# A nanobody against an archaeal pyridoxamine 5'-phosphate oxidase N-terminal domain-containing protein

Target sequence: MMPIGVKELFENSKLVSLGTADRDGNPNVVPIFWKKILDEDRIILLDNFMRATKENILQNKKVCLSFWDPDTEEAYKIKGDAIYHSKGPVYERGREFMLKKKNKSPRGVVEVIVTEIYTIKPGPDAGKRIA

Starting nanobody, numbered sequentially rather than by an antibody scheme: QVQLVESGGGLVQTGDSLRLSCAASGRTDWISAMGWFRQAPGKERELVAAIGRYGGTTYYADFAKGRFTISRDNAKNMLYLRMSSLKPEDTAVYYCAADDMANIEELIEDPDYWGQGTQVTVSS

Co-folded model of the target and the binder:
């Protein structure tokens, strides 16, 4: 279950950082602007321009999301398993939103199944698992 | 798909308080940020206040800080704006707005849904 503070900051952040890695562990990090919490365990990210990120997810489902508020220093890291969708119900939800906002379809939609959540706020609890 | 209906506007005196309400209906489970905008005659529509999906993050325009309070009740699908110390310059049509996949910044720039508006008139 995603803590309320994590959900609040995720949804209100302009962007979040998405980390992926290929089969050999070569990392890649990109900013994600179009994102939404689907439920307590699932997040979607819209793909318009992913190249290495998509290739990495197809080879290695493990992903990490990081986001923070520079004013309050609240900060979280979400780990999960990613699934890339180019069709189907999850894809169609993202397409509906993108057509409304940008009058175009996304290349795909990344579904992240949340497995671990950590606080990374500076202080005595930094790095602790909170879900 | 989402309908927003404002209520609570009217004619009041300088210094009065007023509470606006906005009822959301339809496909409300996806509504993210919500907010209030206003438009005075001959002026551009401007943000008054915005609130995040879960109610803990708020933003206020400078003219609203200290006088206005935004809140929401997700169980009832309601958005509220409590306005106090009203001034004639607060006279405007007030609009409820919502965005179904965005943070507060996206709501401010391009809301997905708008209400029809409710008139607030503040006399001296």
């Amino acid at each position: 279950m995603m803590p309320i503070g994590v959900k609040e900051l995720f949804e209100n952040s302009k962007l979040v950082s998405l980390g992926t890695a290929d089969r050999d562990g070569n990392p890649n990090v990109v900013p994600i602007f179009w994102k939404k919490i689907l439920d307590e365990d699932r997040i979607i990210l819209l793909d318009n321009f992913m190249r290495a990120t998509k290739e990495n997810i197809l080879q290695n489902k493990k992903v990490c999301l990081s986001f923070w508020d520079p004013d309050t220093e609240e900060a979280y890291k979400i780990k999960g398993d990613a699934i890339y969708h180019s069709k189907g119900p999850v894809y169609e939800r993202g397409r509906e939103f993108m057509l409304k906002k940008k009058n175009k379809s996304p290349r795909g939609v990344v579904e992240v199944i949340v497995t671990e959540i950590y606080t990374i706020k500076p202080g005595p609890d930094a790095g602790k698992r909170i879900a | 798909q989402v309908q927003l209906v404002e209520s609570g506007g009217g004619l009041v005196q300088t210094g009065d308080s007023l509470r606006l309400s906005c009822a959301a209906s339809g496909r409300t489970d996806w509504i993210s940020a919500m907010g209030w905008f206003r438009q005075a005659p001959g002026k551009e529509r401007e943000l008054v206040a915005a609130i995040g999906r879960y109610g803990g993050t708020t933003y206020y325009a400078d003219f609203a800080k200290g006088r206005f309070t935004i809140s929401r009740d997700n169980a009832k699908n309601m958005l509220y704006l409590r306005m106090s110390s009203l001034k004639p310059e607060d006279t405007a049509v007030y609009y409820c707005a919502a965005d179904d996949m965005a943070n507060i910044e996206e709501l401010i720039e391009d809301p997905d849904y708008w209400g029809q508006g409710t008139q607030v008139t503040v006399s001296s």

All structures and binding effects described here were computed, not measured.

## CDR1 and CDR3 around target K36

The first mutant was W30F+D100L. In the nanobody, W30 of CDR1 had rested on target R93, D100 of CDR3 had formed a salt bridge with target K100, and both backbones had hydrogen-bonded to target K36. When the pair was introduced, the predicted complex was tighter, and this mutant became the parent, the best design so far.

Both backbone bonds survived. F30 nestled among target K36, L38, I44, R93 and F97, while L100 lay against F97, K100 and K101. Lysine and arginine have long nonpolar stems, so this charged-looking patch probably rewarded hydrophobic side chains.

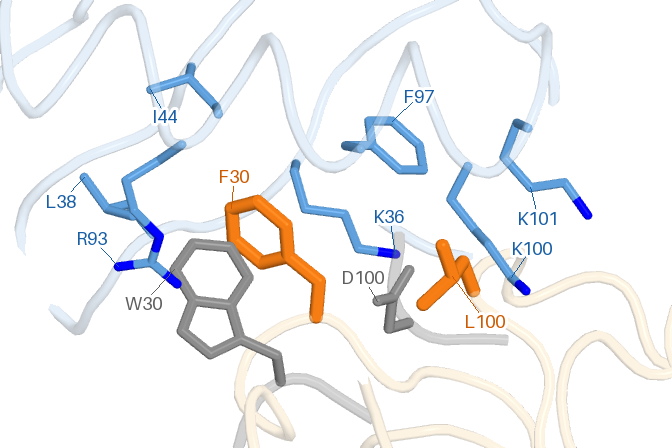
W30F+D100L near target K36, L38, R93 and F97, with old side chains gray, new ones orange and target residues blue. Dashes in these pictures mark polar contacts in a single prediction; some don't hold up in repeat predictions, and the text doesn't count them.

S32R+Y54V+L100K changed all three loops. S32 had hydrogen-bonded to target E11 and K36, Y54 of CDR2 had covered I4, K7, E8, E11 and I37, and L100 had sat beside F97 and two lysines. The combination greatly weakened predicted binding. No reliable pose emerged, perhaps because valine covered less surface and the new positive charges faced target lysines.

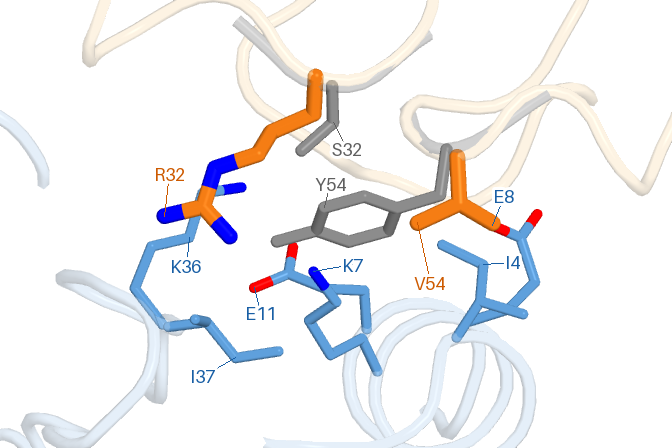
Y54V and S32R overlaid on the parent's pose, near target K7, E8, E11 and K36.

## CDR2, target E8 and the flanking loops

G55R replaced a CDR2 glycine that had only grazed target E8. If I had to sum up its predicted effect in a word, it would be better, and it joined the parent. R55 lay along E8, hydrogen-bonded to it through the backbone, and formed salt bridges with E8 and E74. Reaching this acidic pair apparently outweighed the loss of S32's hydrogen bonds.

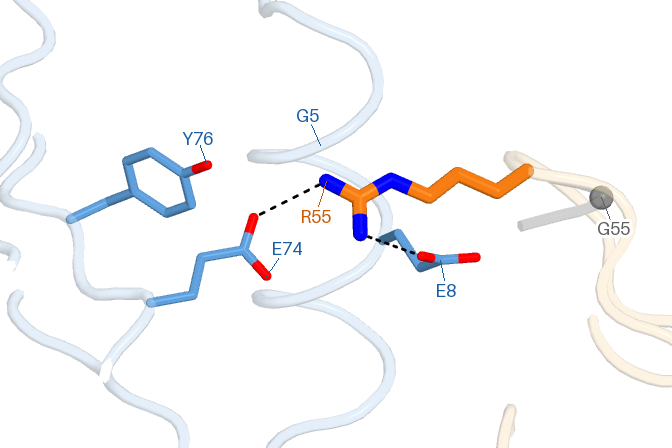
G55R beside target G5, E8, E74 and Y76.

R27Y+F30G+R55K altered that arginine, the F30 cluster, and R27 of CDR1, which had paired with target E96 while lying near the like-charged R93. The model suggested that affinity ended up far lower than the parent's. There was no dependable pose to inspect, but glycine would have left F30's hydrophobic patch uncovered, and tyrosine could not form a salt bridge.

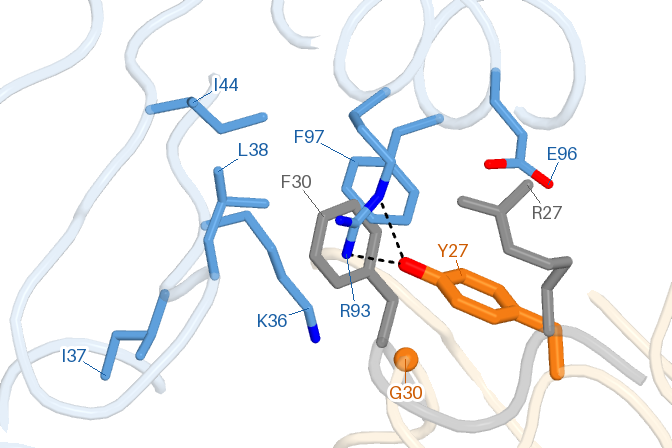
F30G and R27Y near target L38, R93, E96 and F97.

S32Y+R55K combined a change at S32, by then only brushing target E11 and K36, with one at the arginine bridging E8 and E74. With these mutations, the modelled complex was weaker. Y32 gained hydrogen bonds to E8 and N12, and K55 touched G5 and E8, but both salt bridges disappeared. Lysine's shorter reach may have cost more than the tyrosine added.

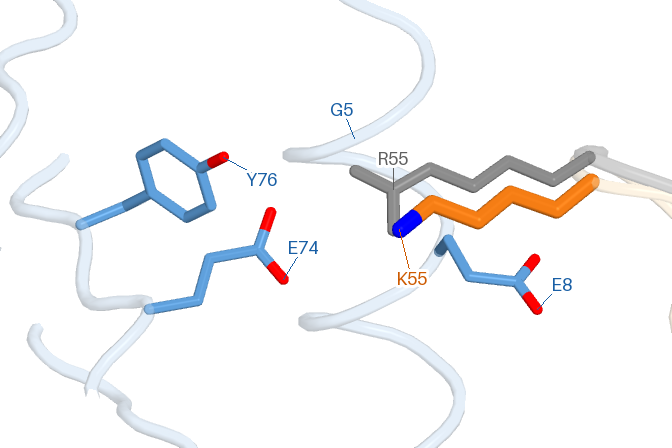
R55K beside target G5, E8 and E74.

In D29E+Y54V+Y113N, D29 of CDR1 had paired with target R93, Y54 had lain along the helix from I4 to E11, and Y113 of CDR3 had leaned on K100. This set sharply weakened computed binding. It gave no trustworthy pose; removing two aromatic rings was a plausible cause, though the mutations could not be separated.

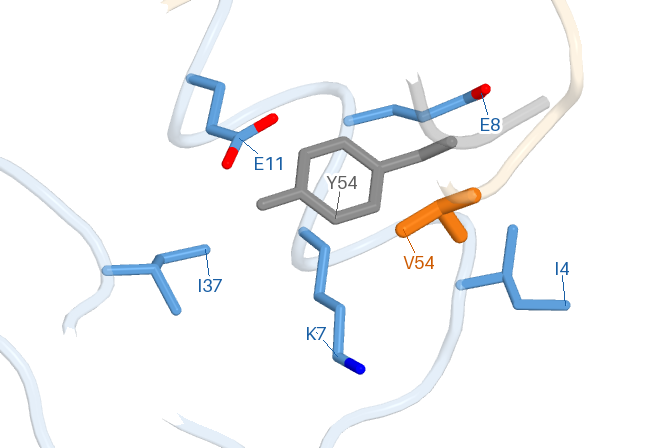
Y54V near target I4, K7, E8 and E11.

## The helix from target R93 to K101

R27W+Y113E replaced the partners of target E96 and K100. In a word, the prediction was worse, and by a wide margin. The model could not settle on a pose. Glutamate might have seemed a good match for K100, but the mutant gave up both a salt bridge and a ring that had packed on that lysine.

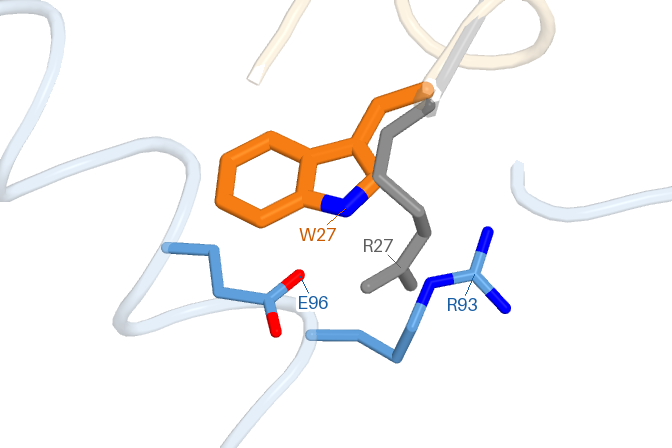
R27W beside target R93 and E96.

## Contacts across both target helices

Y54K alone replaced the ring lying over target I4, K7, E8 and E11. The model suggested that it left affinity much lower than before, with no convincing pose. Despite the nearby glutamates, this position seemed to need tyrosine's broad surface more than a positive charge, which K7 might also have repelled.

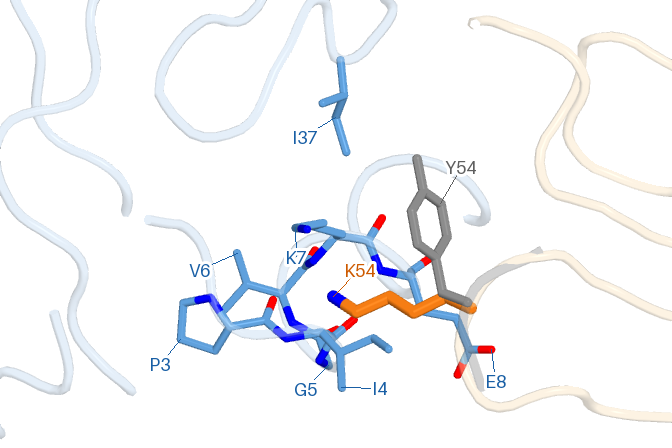
Y54K overlaid on the parent's pose, near target I4, K7, E8 and I37.

F30W+R55V restored the original tryptophan where F30 had met target L38, I44 and F97, and removed the arginine paired with E8 and E74. When both were introduced, the predicted complex was far weaker and its placement uncertain. Valine could form no salt bridges, and its branched side chain may have fitted poorly in this originally glycine-rich turn.

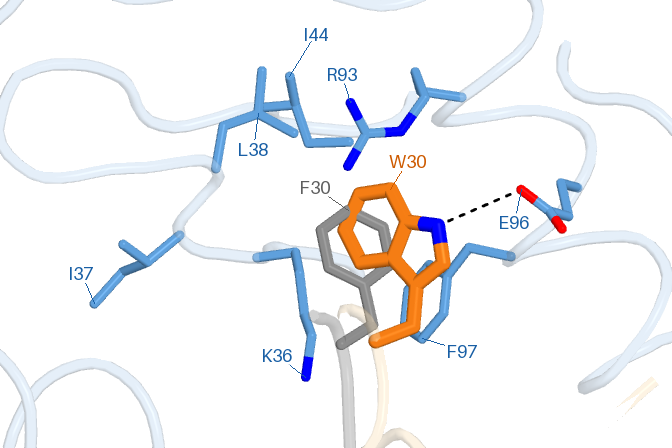
F30W near target L38, I44, R93 and F97.

S32T+D99S+L100P changed the lightly engaged S32, the CDR3 aspartate paired with target K101, and the leucine whose backbone bonded to K36. The trio weakened predicted binding severely, leaving no credible pose. Serine lacked the charge to pair with K101, and proline, which has no backbone NH and restricts loop shape, may have disturbed the K36 bond.

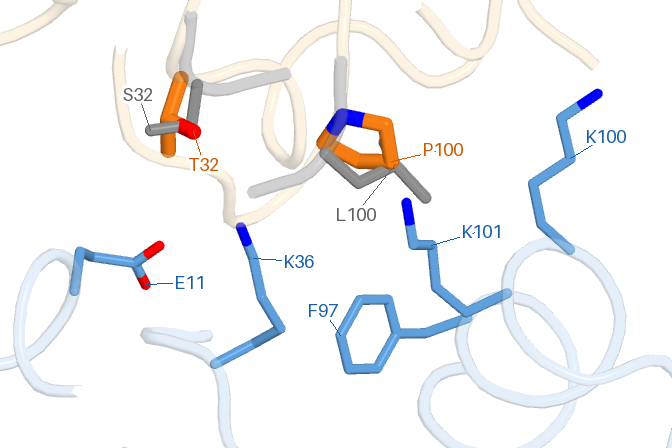
L100P and S32T overlaid on the parent's pose, near target E11, K36, F97 and K100.

R55F+D112V removed charges at opposite ends of the interface. R55 had bridged target E8 and E74, while D112 of CDR3 had made a backbone hydrogen bond to K100 and a salt bridge with K101. I would sum up the computed result as much worse. No pose was reliable, possibly because neither replacement could pair with the charges facing it.

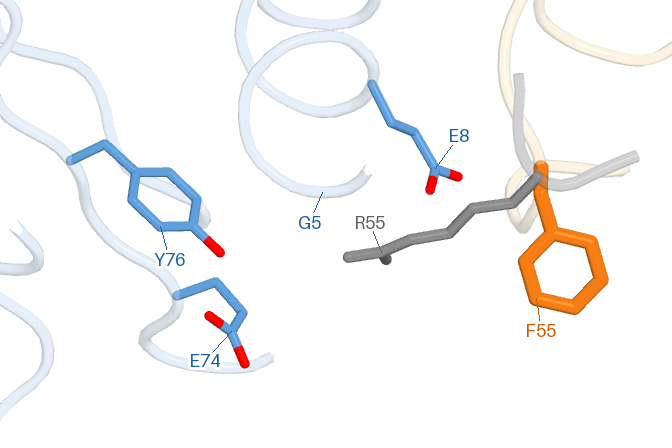
R55F beside target E8, E74 and Y76.

F30W was then tried alone, at the ring contacting target K36, L38, I44, R93 and F97. The model suggested that it left affinity lower than the parent's. W30 kept the backbone bond to K36 and touched R93 and F97, but no longer packed against K36, L38 or I44. The smaller ring evidently fitted better. Because this loss was milder than with F30W+R55V, the valine had probably added to that earlier drop.

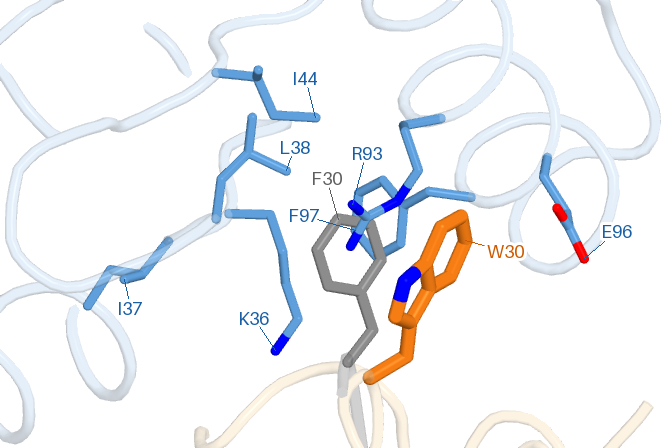
F30W beside target K36, L38, I44 and F97.

R55D reversed the charge facing target E8 and E74. With it, the modelled complex was far weaker, and no dependable pose remained. Even glycine had supported a pose here, so missing salt bridges alone did not explain the result; repulsion from the two glutamates probably contributed.

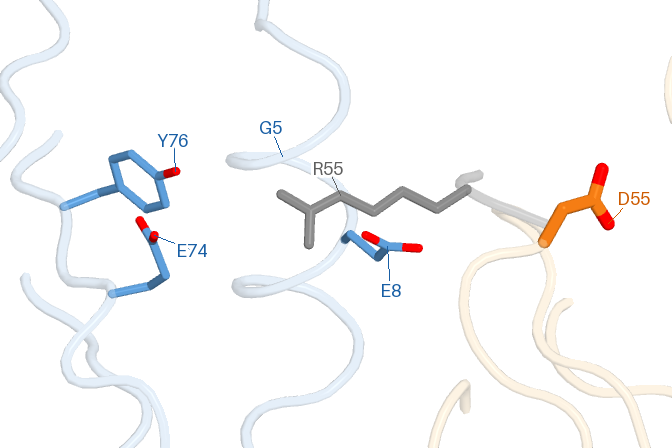
R55D beside target G5, E8 and E74.

Y54F+R55K+Y113I altered the tyrosine over target I4 to E11, the arginine at E8 and E74, and the tyrosine on K100. These mutations greatly weakened predicted binding and gave no clear pose. R55K had retained a pose alongside S32Y, so the lost hydroxyl at 54 or ring at 113 may have mattered, but the contacts could not say which.

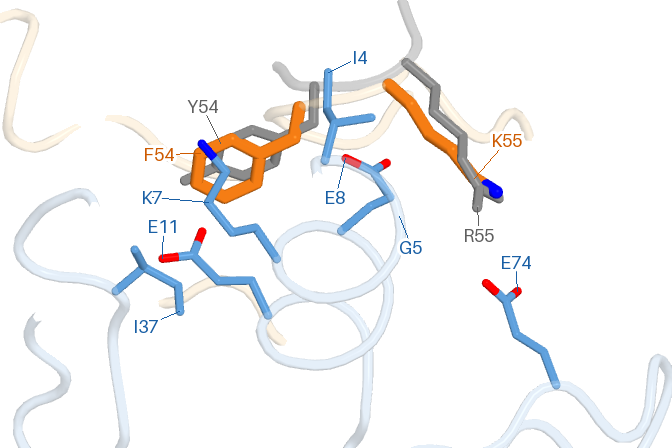
Y54F and R55K near target K7, E8, E11 and E74.

## CDR3 and CDR2 along target E8 to K14

M101T+A102G+N103R rewrote a stretch of CDR3. M101 had touched target F97 and K101, A102 had touched E11 and N12, and N103 had lacked a stable partner. My one-word summary of the prediction would be better, and all three mutations entered the parent.

T101 and G102 made only glancing contacts, while R103 reached target N12 and K14. S32 regained its hydrogen bond to E11, although F30 lost I44. The smaller residues may have let the loop settle differently, but no single mutation could be credited.

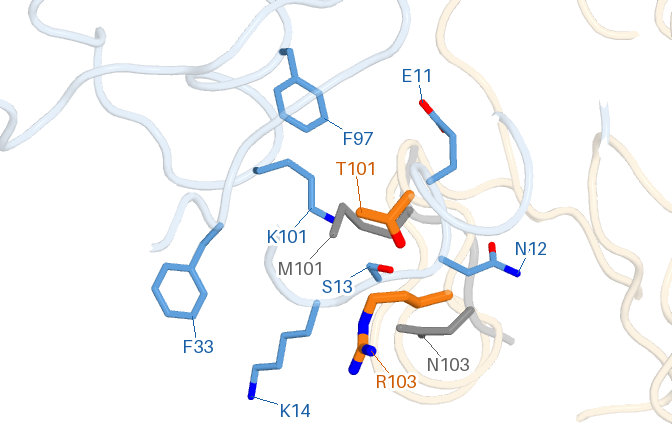
M101T and N103R near target N12, K14, F97 and K101.

G52T+R53K changed two CDR2 residues that had no lasting target contact in the parent. The model suggested that they left affinity higher than before, and both were kept. T52 packed against target E8 and hydrogen-bonded to it, K53 merely brushed it, and Y54 gained a backbone bond to it. A fuller set of hydrogen bonds around E8 was the likely benefit.

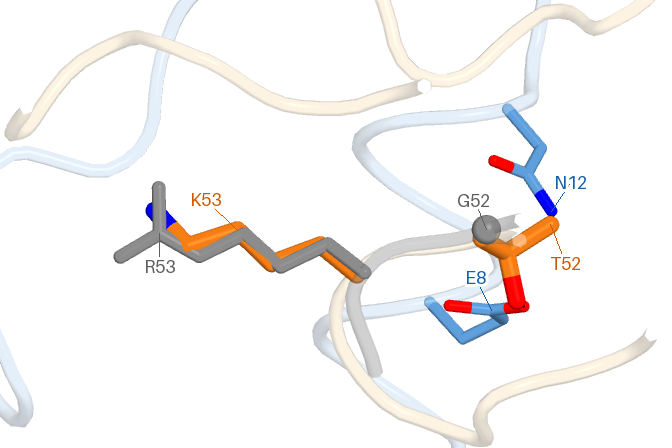
G52T and R53K beside target E8 and N12.

## The whole interface

The best design carried W30F+G52T+R53K+G55R+D100L+M101T+A102G+N103R. Its predicted binding was far better than the starting nanobody's, and its interface was modelled with confidence.

Final sequence: QVQLVESGGGLVQTGDSLRLSCAASGRTDFISAMGWFRQAPGKERELVAAITKYRGTTYYADFAKGRFTISRDNAKNMLYLRMSSLKPEDTAVYYCAADLTGRIEELIEDPDYWGQGTQVTVSS

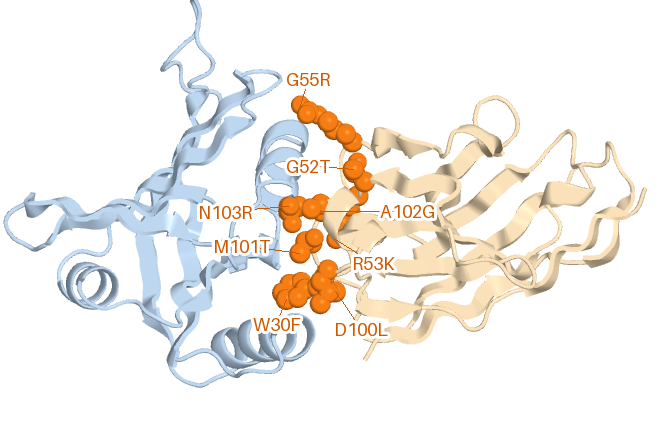
The final complex, with the target pale blue, the nanobody pale orange and side chains differing from the start as orange spheres.

The predictions favored a hydrophobic centre, with nanobody F30 and L100 against target F97 and its neighbours and both backbones bonded to K36. Around target E8, they favored tyrosine at 54 for broad packing and arginine at 55 for reaching E74, the two best supported by single mutations along with F30. A small hydrogen-bonding side chain at 52, glycine at 102 against E11 and arginine at 103 against N12 and K14 were favored only as parts of combinations.

At the rim, the best design kept complementary charges: nanobody R27 for target E96, D29 for R93, and D99, E106 and D112 for K101, with Y113 lying on K100. The predictions argued against tryptophan at 30, lysine at 54 and aspartate at 55. Less directly, they also disfavored glycine at 30, other replacements at 54 and 55, lysine or proline at 100, and removing the rim's salt bridges or its tyrosine.